Substitutions in a minibinder against a Clostridium helix-turn-helix protein

Our starting design, a 79-residue minibinder, lays its first helix across a nonpolar patch on its target, a helix-turn-helix domain protein from Clostridium. All the structures here, and every gain, loss or tie, are computed estimates rather than measurements.

Target sequence: MDAFKILFKLKKKRIEKCKTQKDVARISGISQSHISEVENGLESPTLRTVEQIANSLKVNPLELLEIVN

Starting binder: MTNDERIEFIALAYASGLRLKVDKEELIELIKEADGSYEEFELEIDGEEYKAIEYVSKDGKKLVFYVDKDGELRAIILN

Co-folded model of the target and the binder:
């Protein structure tokens, strides 16, 4: 059975948008430490947190998910 | 995001292993307020039965949510 994987690419997308974690924190209102924890898989975000971060990067949250074959 | 998009994101996250902090009551409320339809049913996995809910979006996407034996929310994407 062929399977695909879906990856959460917050760090990749942030870097593509030329934003630091501090930039995202300032714009989104989410603490820099929480953003770091979410990016490194140390903390589970709420959907609202994901939406706020995505808005700071001017992307739809679904763009943070990447399909890998 | 629309409520359909929120429900889909949650399903993709839980199907893909992204740990997303979701209140089960919040998910149920999203499903009840969305424009699609839903049905509660008994899902059988390896001889065990789980209470499950199937959400069908207006676009025909079918998403199944259940709570596993460890209390973790799980999702299955059917199309």
């Amino acid at each position: 059975m062929d399977a695909f994987k879906i990856l959460f690419k917050l760090k990749k997308k942030r870097i593509e948008k030329c934003k630091t974690q501090k930039d995202v924190a300032r714009i989104s209102g989410i603490s820099q430490s929480h953003i770091s924890e979410v990016e490194n898989g140390l903390e589970s975000p709420t959907l609202r947190t994901v939406e706020q971060i995505a808005n700071s990067l001017k992307v739809n949250p679904l763009e943070l998910l990447e399909i890998v074959n | 995001m629309t409520n359909d998009e929120r429900i889909e994101f949650i399903a993709l996250a839980y199907a893909s292993g992204l740990r997303l902090k979701v209140d089960k009551e919040e998910l149920i409320e999203l499903i009840k307020e969305a424009d699609g339809s839903y049905e509660e049913f008994e899902l059988e996995i390896d001889g065990e039965e789980y209470k499950a809910i199937e959400y069908v979006s207006k676009d025909g996407k079918k998403l199944v949510f259940y709570v596993d034996k460890d209390g973790e929310l799980r999702a299955i994407i059917l199309n």

Along that helix, binder F9, I10, L12 and S16 meet hydrophobic side chains, while R6 pairs with target E51. The binder's following loop, including L18 through K21, runs past target F8 and alongside the target loop from E43 to T46.

Binder F9 nestles among target L47, V50, P61, L62 and L65. Does F9M improve binding?

Result: No, predicted binding is worse, and the mutant cannot be placed reliably on the target. Methionine is hydrophobic too, but its flexible chain probably fills this pocket less well than a broad ring.

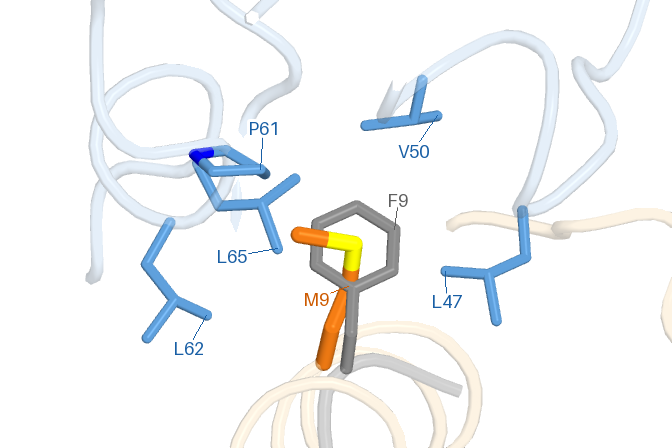
F9M among target L47, V50, P61, L62 and L65, with the old side chain gray, the new one orange and target residues blue. Throughout, dashed lines are the polar contacts of just the one model drawn; the text follows the consensus of the predictions, so the two can differ.

Binder R6 rests against target L47 and forms a salt bridge with E51. Where does R6K stand relative to the running best?

Result: About level in the prediction, so it is not kept. Lysine still touches L47 but loses the bridge. New contacts may compensate: binder M1 with target L47 and E51, and binder E8 with target L62.

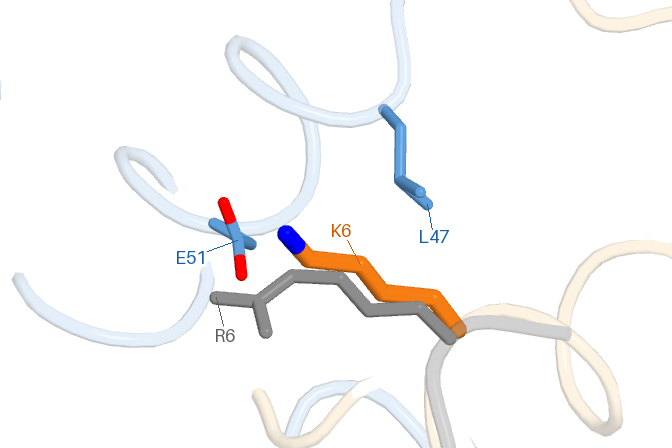
R6K beside target L47 and E51.

Binder F9 occupies the pocket, and S16 touches target I6. Is F9G+S16A a neutral change?

Result: No, it is predicted to be detrimental, with no dependable binding arrangement. Glycine would leave the pocket empty and could loosen the helix, though we cannot separate its effect from that of S16A.

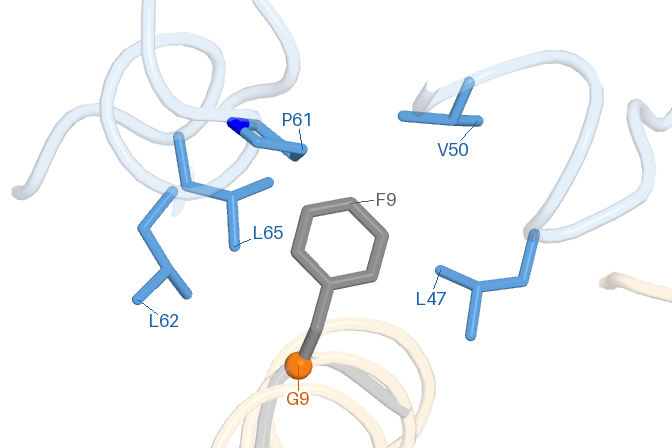
F9G with target L47, V50, P61, L62 and L65.

Binder L12 lies against target I6 and L65. Would L12I be a step backward?

Result: No, the prediction is more like standing still, and we keep leucine. Isoleucine reaches the same partners, plausibly because it is similar in size and equally nonpolar. Elsewhere, binder R19 loses its backbone hydrogen bond to target S44.

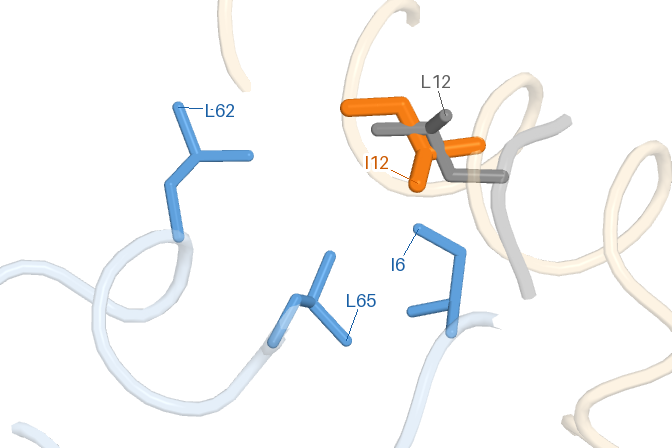
L12I near target I6, L62 and L65.

In the binder's loop, R19 makes that bond to target S44, and L20 leans on target P45. Does R19E+L20Y make a better binder?

Result: No, computed binding falls, and the binder's position becomes uncertain. Glutamate might be repelled by target E43, or tyrosine might bury its hydroxyl unfavorably.

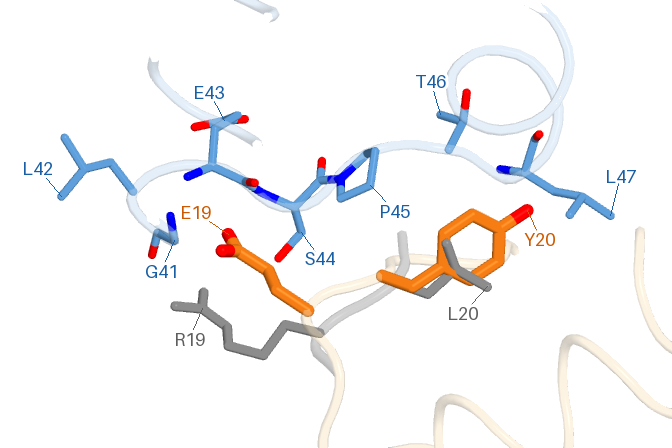
R19E+L20Y along target G41 through L47.

Neither A13, in the binder's first helix, nor L30, in its second, touches the target steadily. Where does A13M+L30I land?

Result: Far ahead in predicted binding, and it becomes the running best. M13 reaches target F8, while I30 just grazes target L47. Binder E8 and K21 gain contacts with target L62 and P45 respectively; binder I10 leaves L47, and R19 loses its bond to S44. Methionine against an aromatic ring plausibly extends the hydrophobic interface, but the two substitutions share the credit.

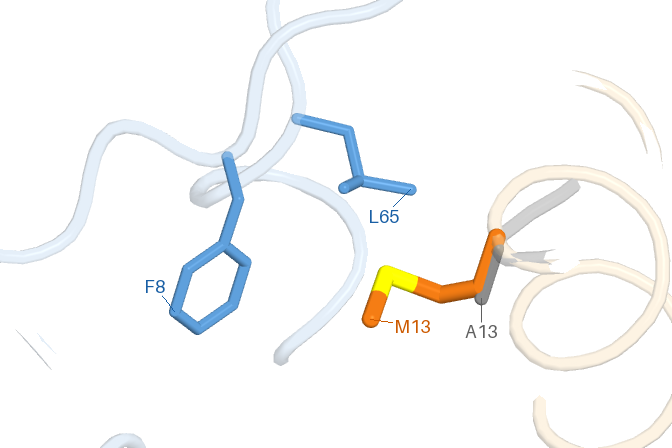
A13M beside target F8 and L65.

On this new running best, binder L20 still touches target P45. Is L20F neutral?

Result: Yes, about neutral as modelled, so leucine stays. The ring spreads over target P45, T46, L47 and V50, while binder L18 gains target I6 and R19 gains target G41. Losses may cancel these gains: binder S16 leaves I6, and K21 gives up its packing against P45 and its salt bridge to target E43.

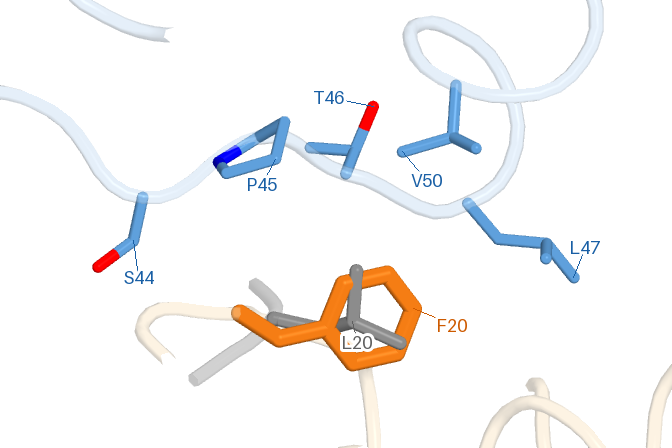
L20F with target S44 through L47 and V50.

Binder D4 has no steady partner on the target, whereas M13 meets target F8. Would D4E+M13A set us back?

Result: Yes, predicted binding worsens greatly. E4 stays out of contact, and A13 only brushes target L65, although binder L18 picks up target P45 and R19 regains its bond to S44. Losing the methionine against F8 is the likelier cause, but D4E is not tested alone.

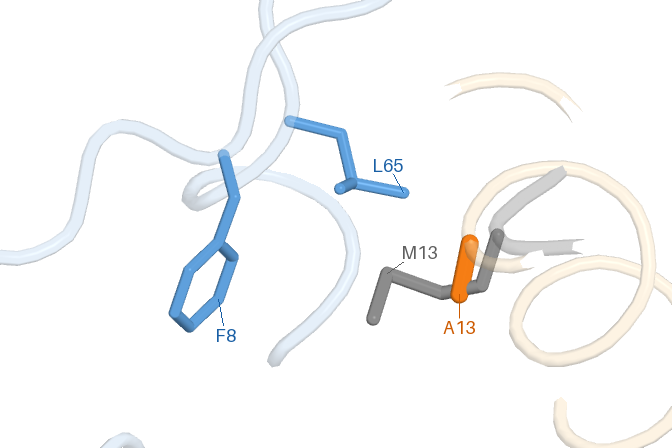
M13A near target F8 and L65.

Binder F9 sits in its pocket, while R19 now only skims target S44 and P45. Does F9Q+R19K help?

Result: No, computed binding is far worse, and no trustworthy complex emerges. A polar amide among nonpolar side chains is the probable difficulty, since burying it costs hydrogen bonds to water.

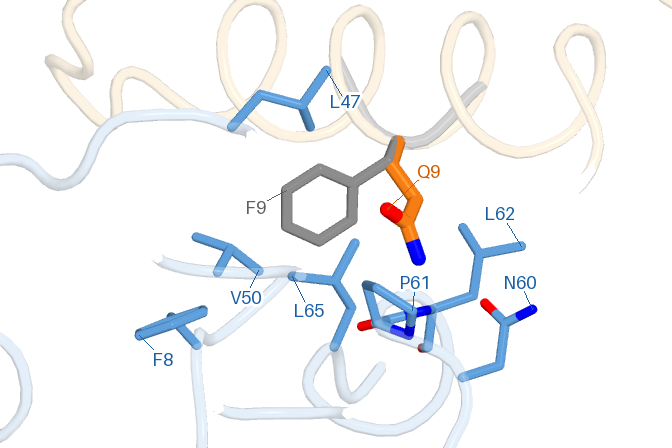
F9Q amid target residues including L47, V50, P61, L62 and L65.

Binder M1 touches target E51 and P61, and R19 remains at the edge of the target loop. How does M1K+R19K compare with the running best?

Result: It is ahead in the prediction, and both substitutions carry forward. K1 retains only E51, while K19 rests on target S44 and hydrogen-bonds to the backbone of target G41. Binder I10 takes over target L47 from R6, and L18 takes over target I6 from S16. The new hydrogen bond, or extra positive charge near E51, could explain the gain. Its success also suggests that F9Q was the trouble in the previous mutant.

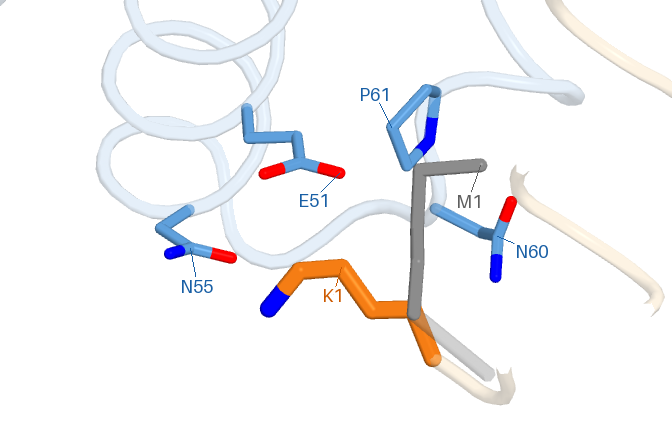
M1K near target E51, N55, N60 and P61.

Binder I30 makes only glancing contact with target L47. Is I30A neutral?

Result: No, it is predicted to be highly detrimental, leaving no settled placement. So slight a contact does not explain this; isoleucine may instead brace the binder's own helices.

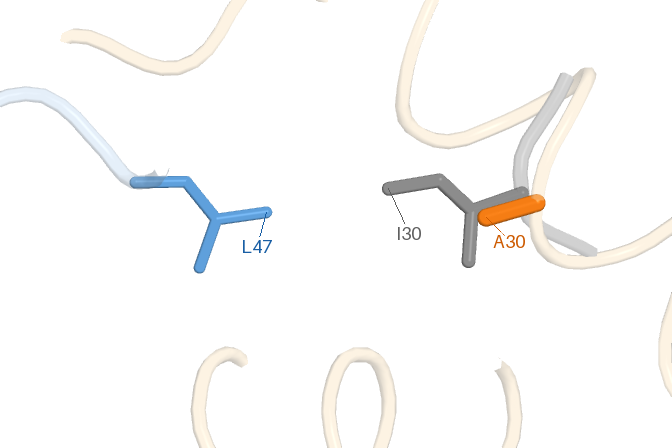
I30A beside target L47.

Binder R6 still forms its salt bridge with target E51. Would R6V be a step backward?

Result: Yes, a large one in predicted binding, and the docking is unreliable. Valine removes the charge and is less suited to a helix. Lysine was tolerated earlier without the bridge, so a long, positive side chain may matter more than the exact pairing.

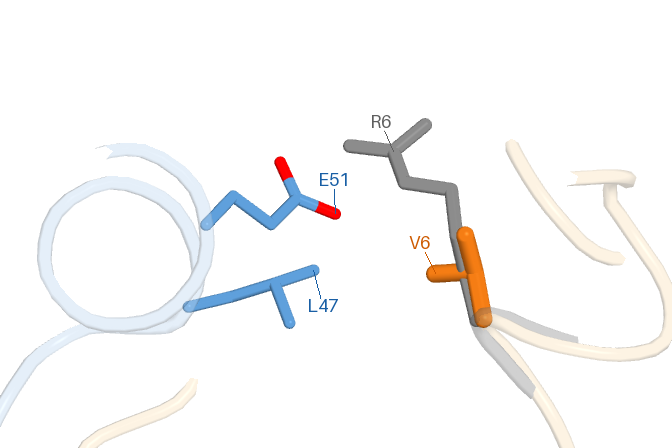
R6V with target L47 and E51.

Binder L12 touches target I6 and L65, and binder L18 touches target I6 and F8. Does L12W+L18W strengthen binding?

Result: No, expected binding drops sharply, with no convincing fit. Two bulky indole rings probably crowd a surface that leucines already cover, though either one could be responsible.

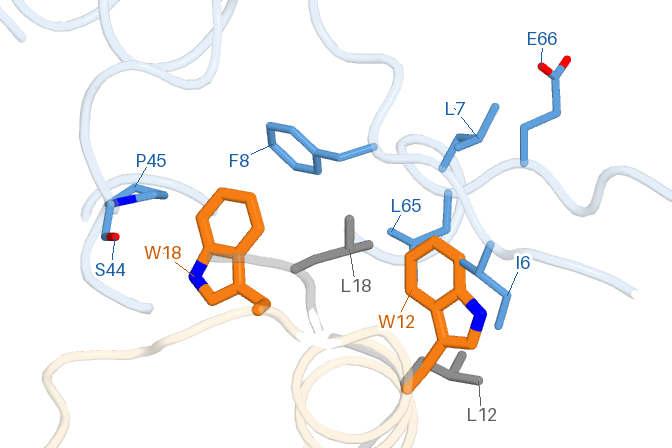
L12W+L18W near target residues including I6, F8, P45 and L65.

Return to binder R6, paired with target E51, and F9, in the pocket. Where does R6K+F9E stand?

Result: Far behind the running best as computed, without a reliable bound structure. R6K alone was about neutral on the starting design, so suspicion falls on burying a negative charge at position 9.

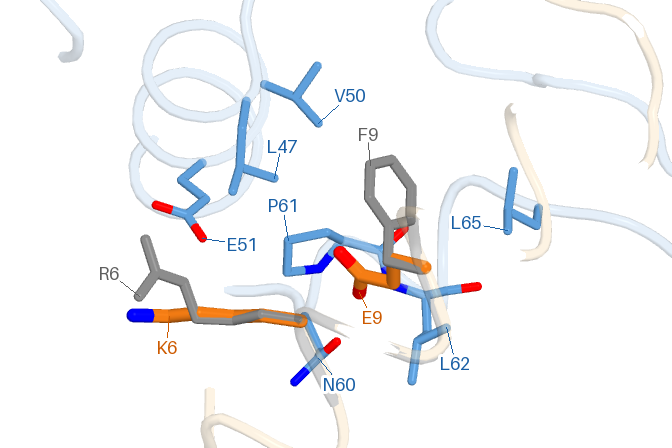
R6K+F9E with target residues including L47, V50, E51, P61 and L65.

Binder S16 now scarcely reaches target I6. Is S16L a neutral change?

Result: No, it is predicted to do great harm, and the binder finds no clear position. Leucine might seem a natural partner for isoleucine, but there may be too little room beside binder L18.

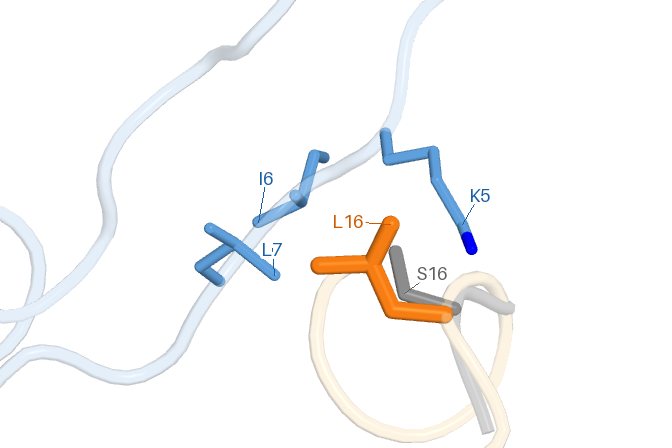
S16L beside target K5, I6 and L7.

Binder K21 forms a salt bridge with target E43, lies along S44, P45 and T46, and shares a backbone hydrogen bond with P45. Would K21S lose ground?

Result: Yes, modelled binding worsens greatly, and the complex is ill defined. Serine could still offer its backbone, so the missing length or charge is the likely cause.

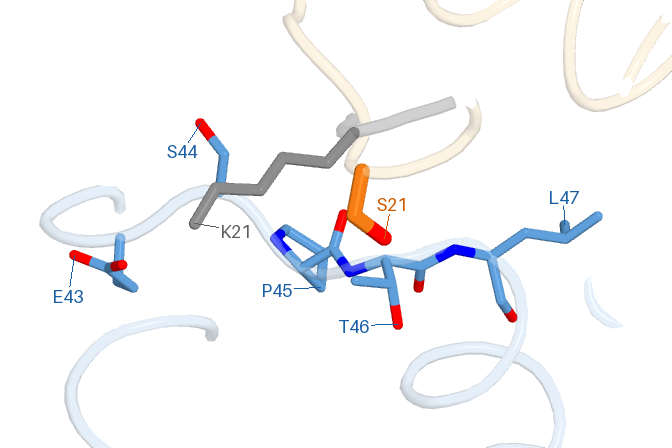
K21S along target E43 through L47.

Binder Y14, in the first helix, has no lasting contact with the target. Does Y14K improve binding?

Result: Yes, predicted binding goes up, and this becomes the running best. K14 makes no steady contact either, so the contacts do not explain the gain. Lysine may favor the helix or improve the charge balance of this acidic binder.

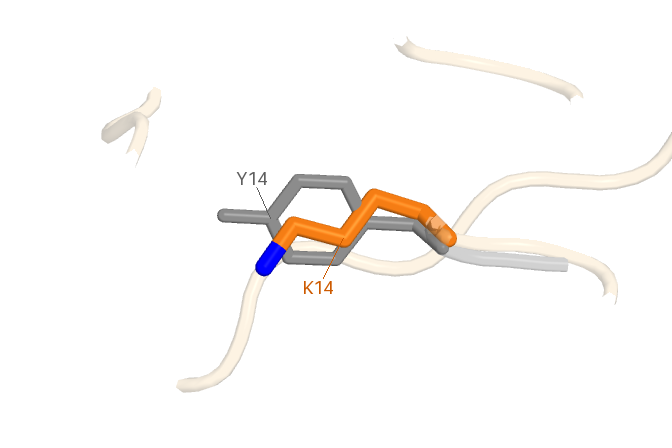
Y14K, with no target residue close enough to draw.

Binder L20 now lightly brushes target S44 through L47 and V50. K21 keeps its packing and backbone bond along that loop, though no longer the E43 bridge. Where does L20I+K21M stand?

Result: Far behind in predicted binding, with no secure placement. Isoleucine's branching near the backbone could distort the binder's loop, or lysine's charge may matter even without a steady bridge.

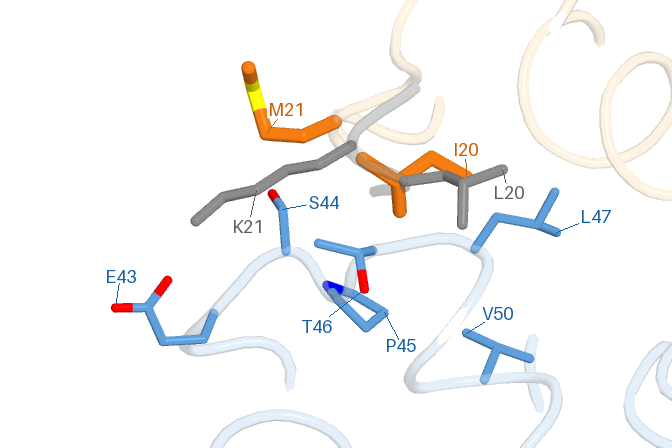
L20I+K21M with target E43 through L47 and V50.

Binder L12 covers target I6 and L65, while K62, in the binder's third strand, has no steady target contact. Is L12R+K62R neutral?

Result: No, the computed loss is large, and the binder cannot be positioned with confidence. A charged arginine on a hydrophobic patch seems a likelier cause than the conservative exchange at position 62.

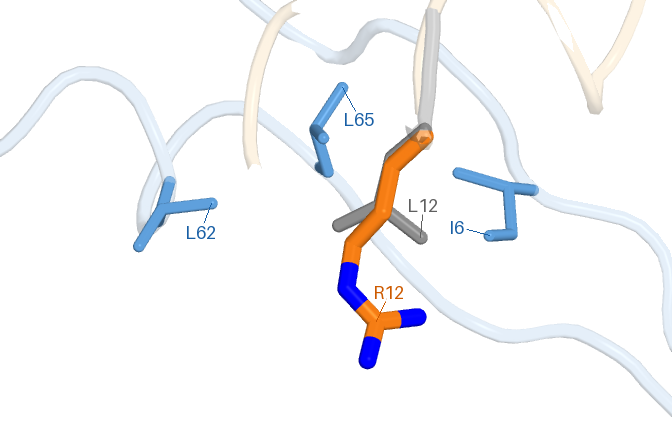
L12R near target I6, L62 and L65.

The best design overall carries M1K+A13M+Y14K+R19K+L30I. It is predicted to bind far better than the start, with a confidently modelled interface.

Final binder: KTNDERIEFIALMKASGLKLKVDKEELIEIIKEADGSYEEFELEIDGEEYKAIEYVSKDGKKLVFYVDKDGELRAIILN

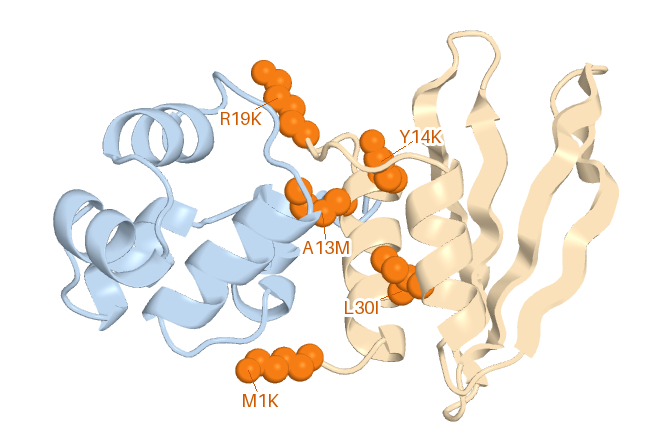
The final complex, with the target pale blue, the binder pale orange and side chains that differ from the start as orange spheres.

What, then, does this target want? The predictions favor a helix with a well-fitted hydrophobic face: phenylalanine at binder position 9 for the pocket of target L47, V50, P61, L62 and L65, leucine or isoleucine at 12 for target I6 and L65, and methionine at 13 for target F8. Binder I10 and L18 widen that face, and E5 and E8 border it at target L62.

Around this core, they favor a long positive residue at binder position 6 facing target E51, and lysines at 19 and 21 along the target loop, with leucine or phenylalanine between them. Binder I30 and K14 are favored despite little or no direct contact. The predictions argue against replacing F9, shortening positions 6, 21 or 30, or putting leucine at 16. Less certainly, since the evidence comes from paired substitutions, they also discourage charge at 12 and tryptophans at 12 and 18.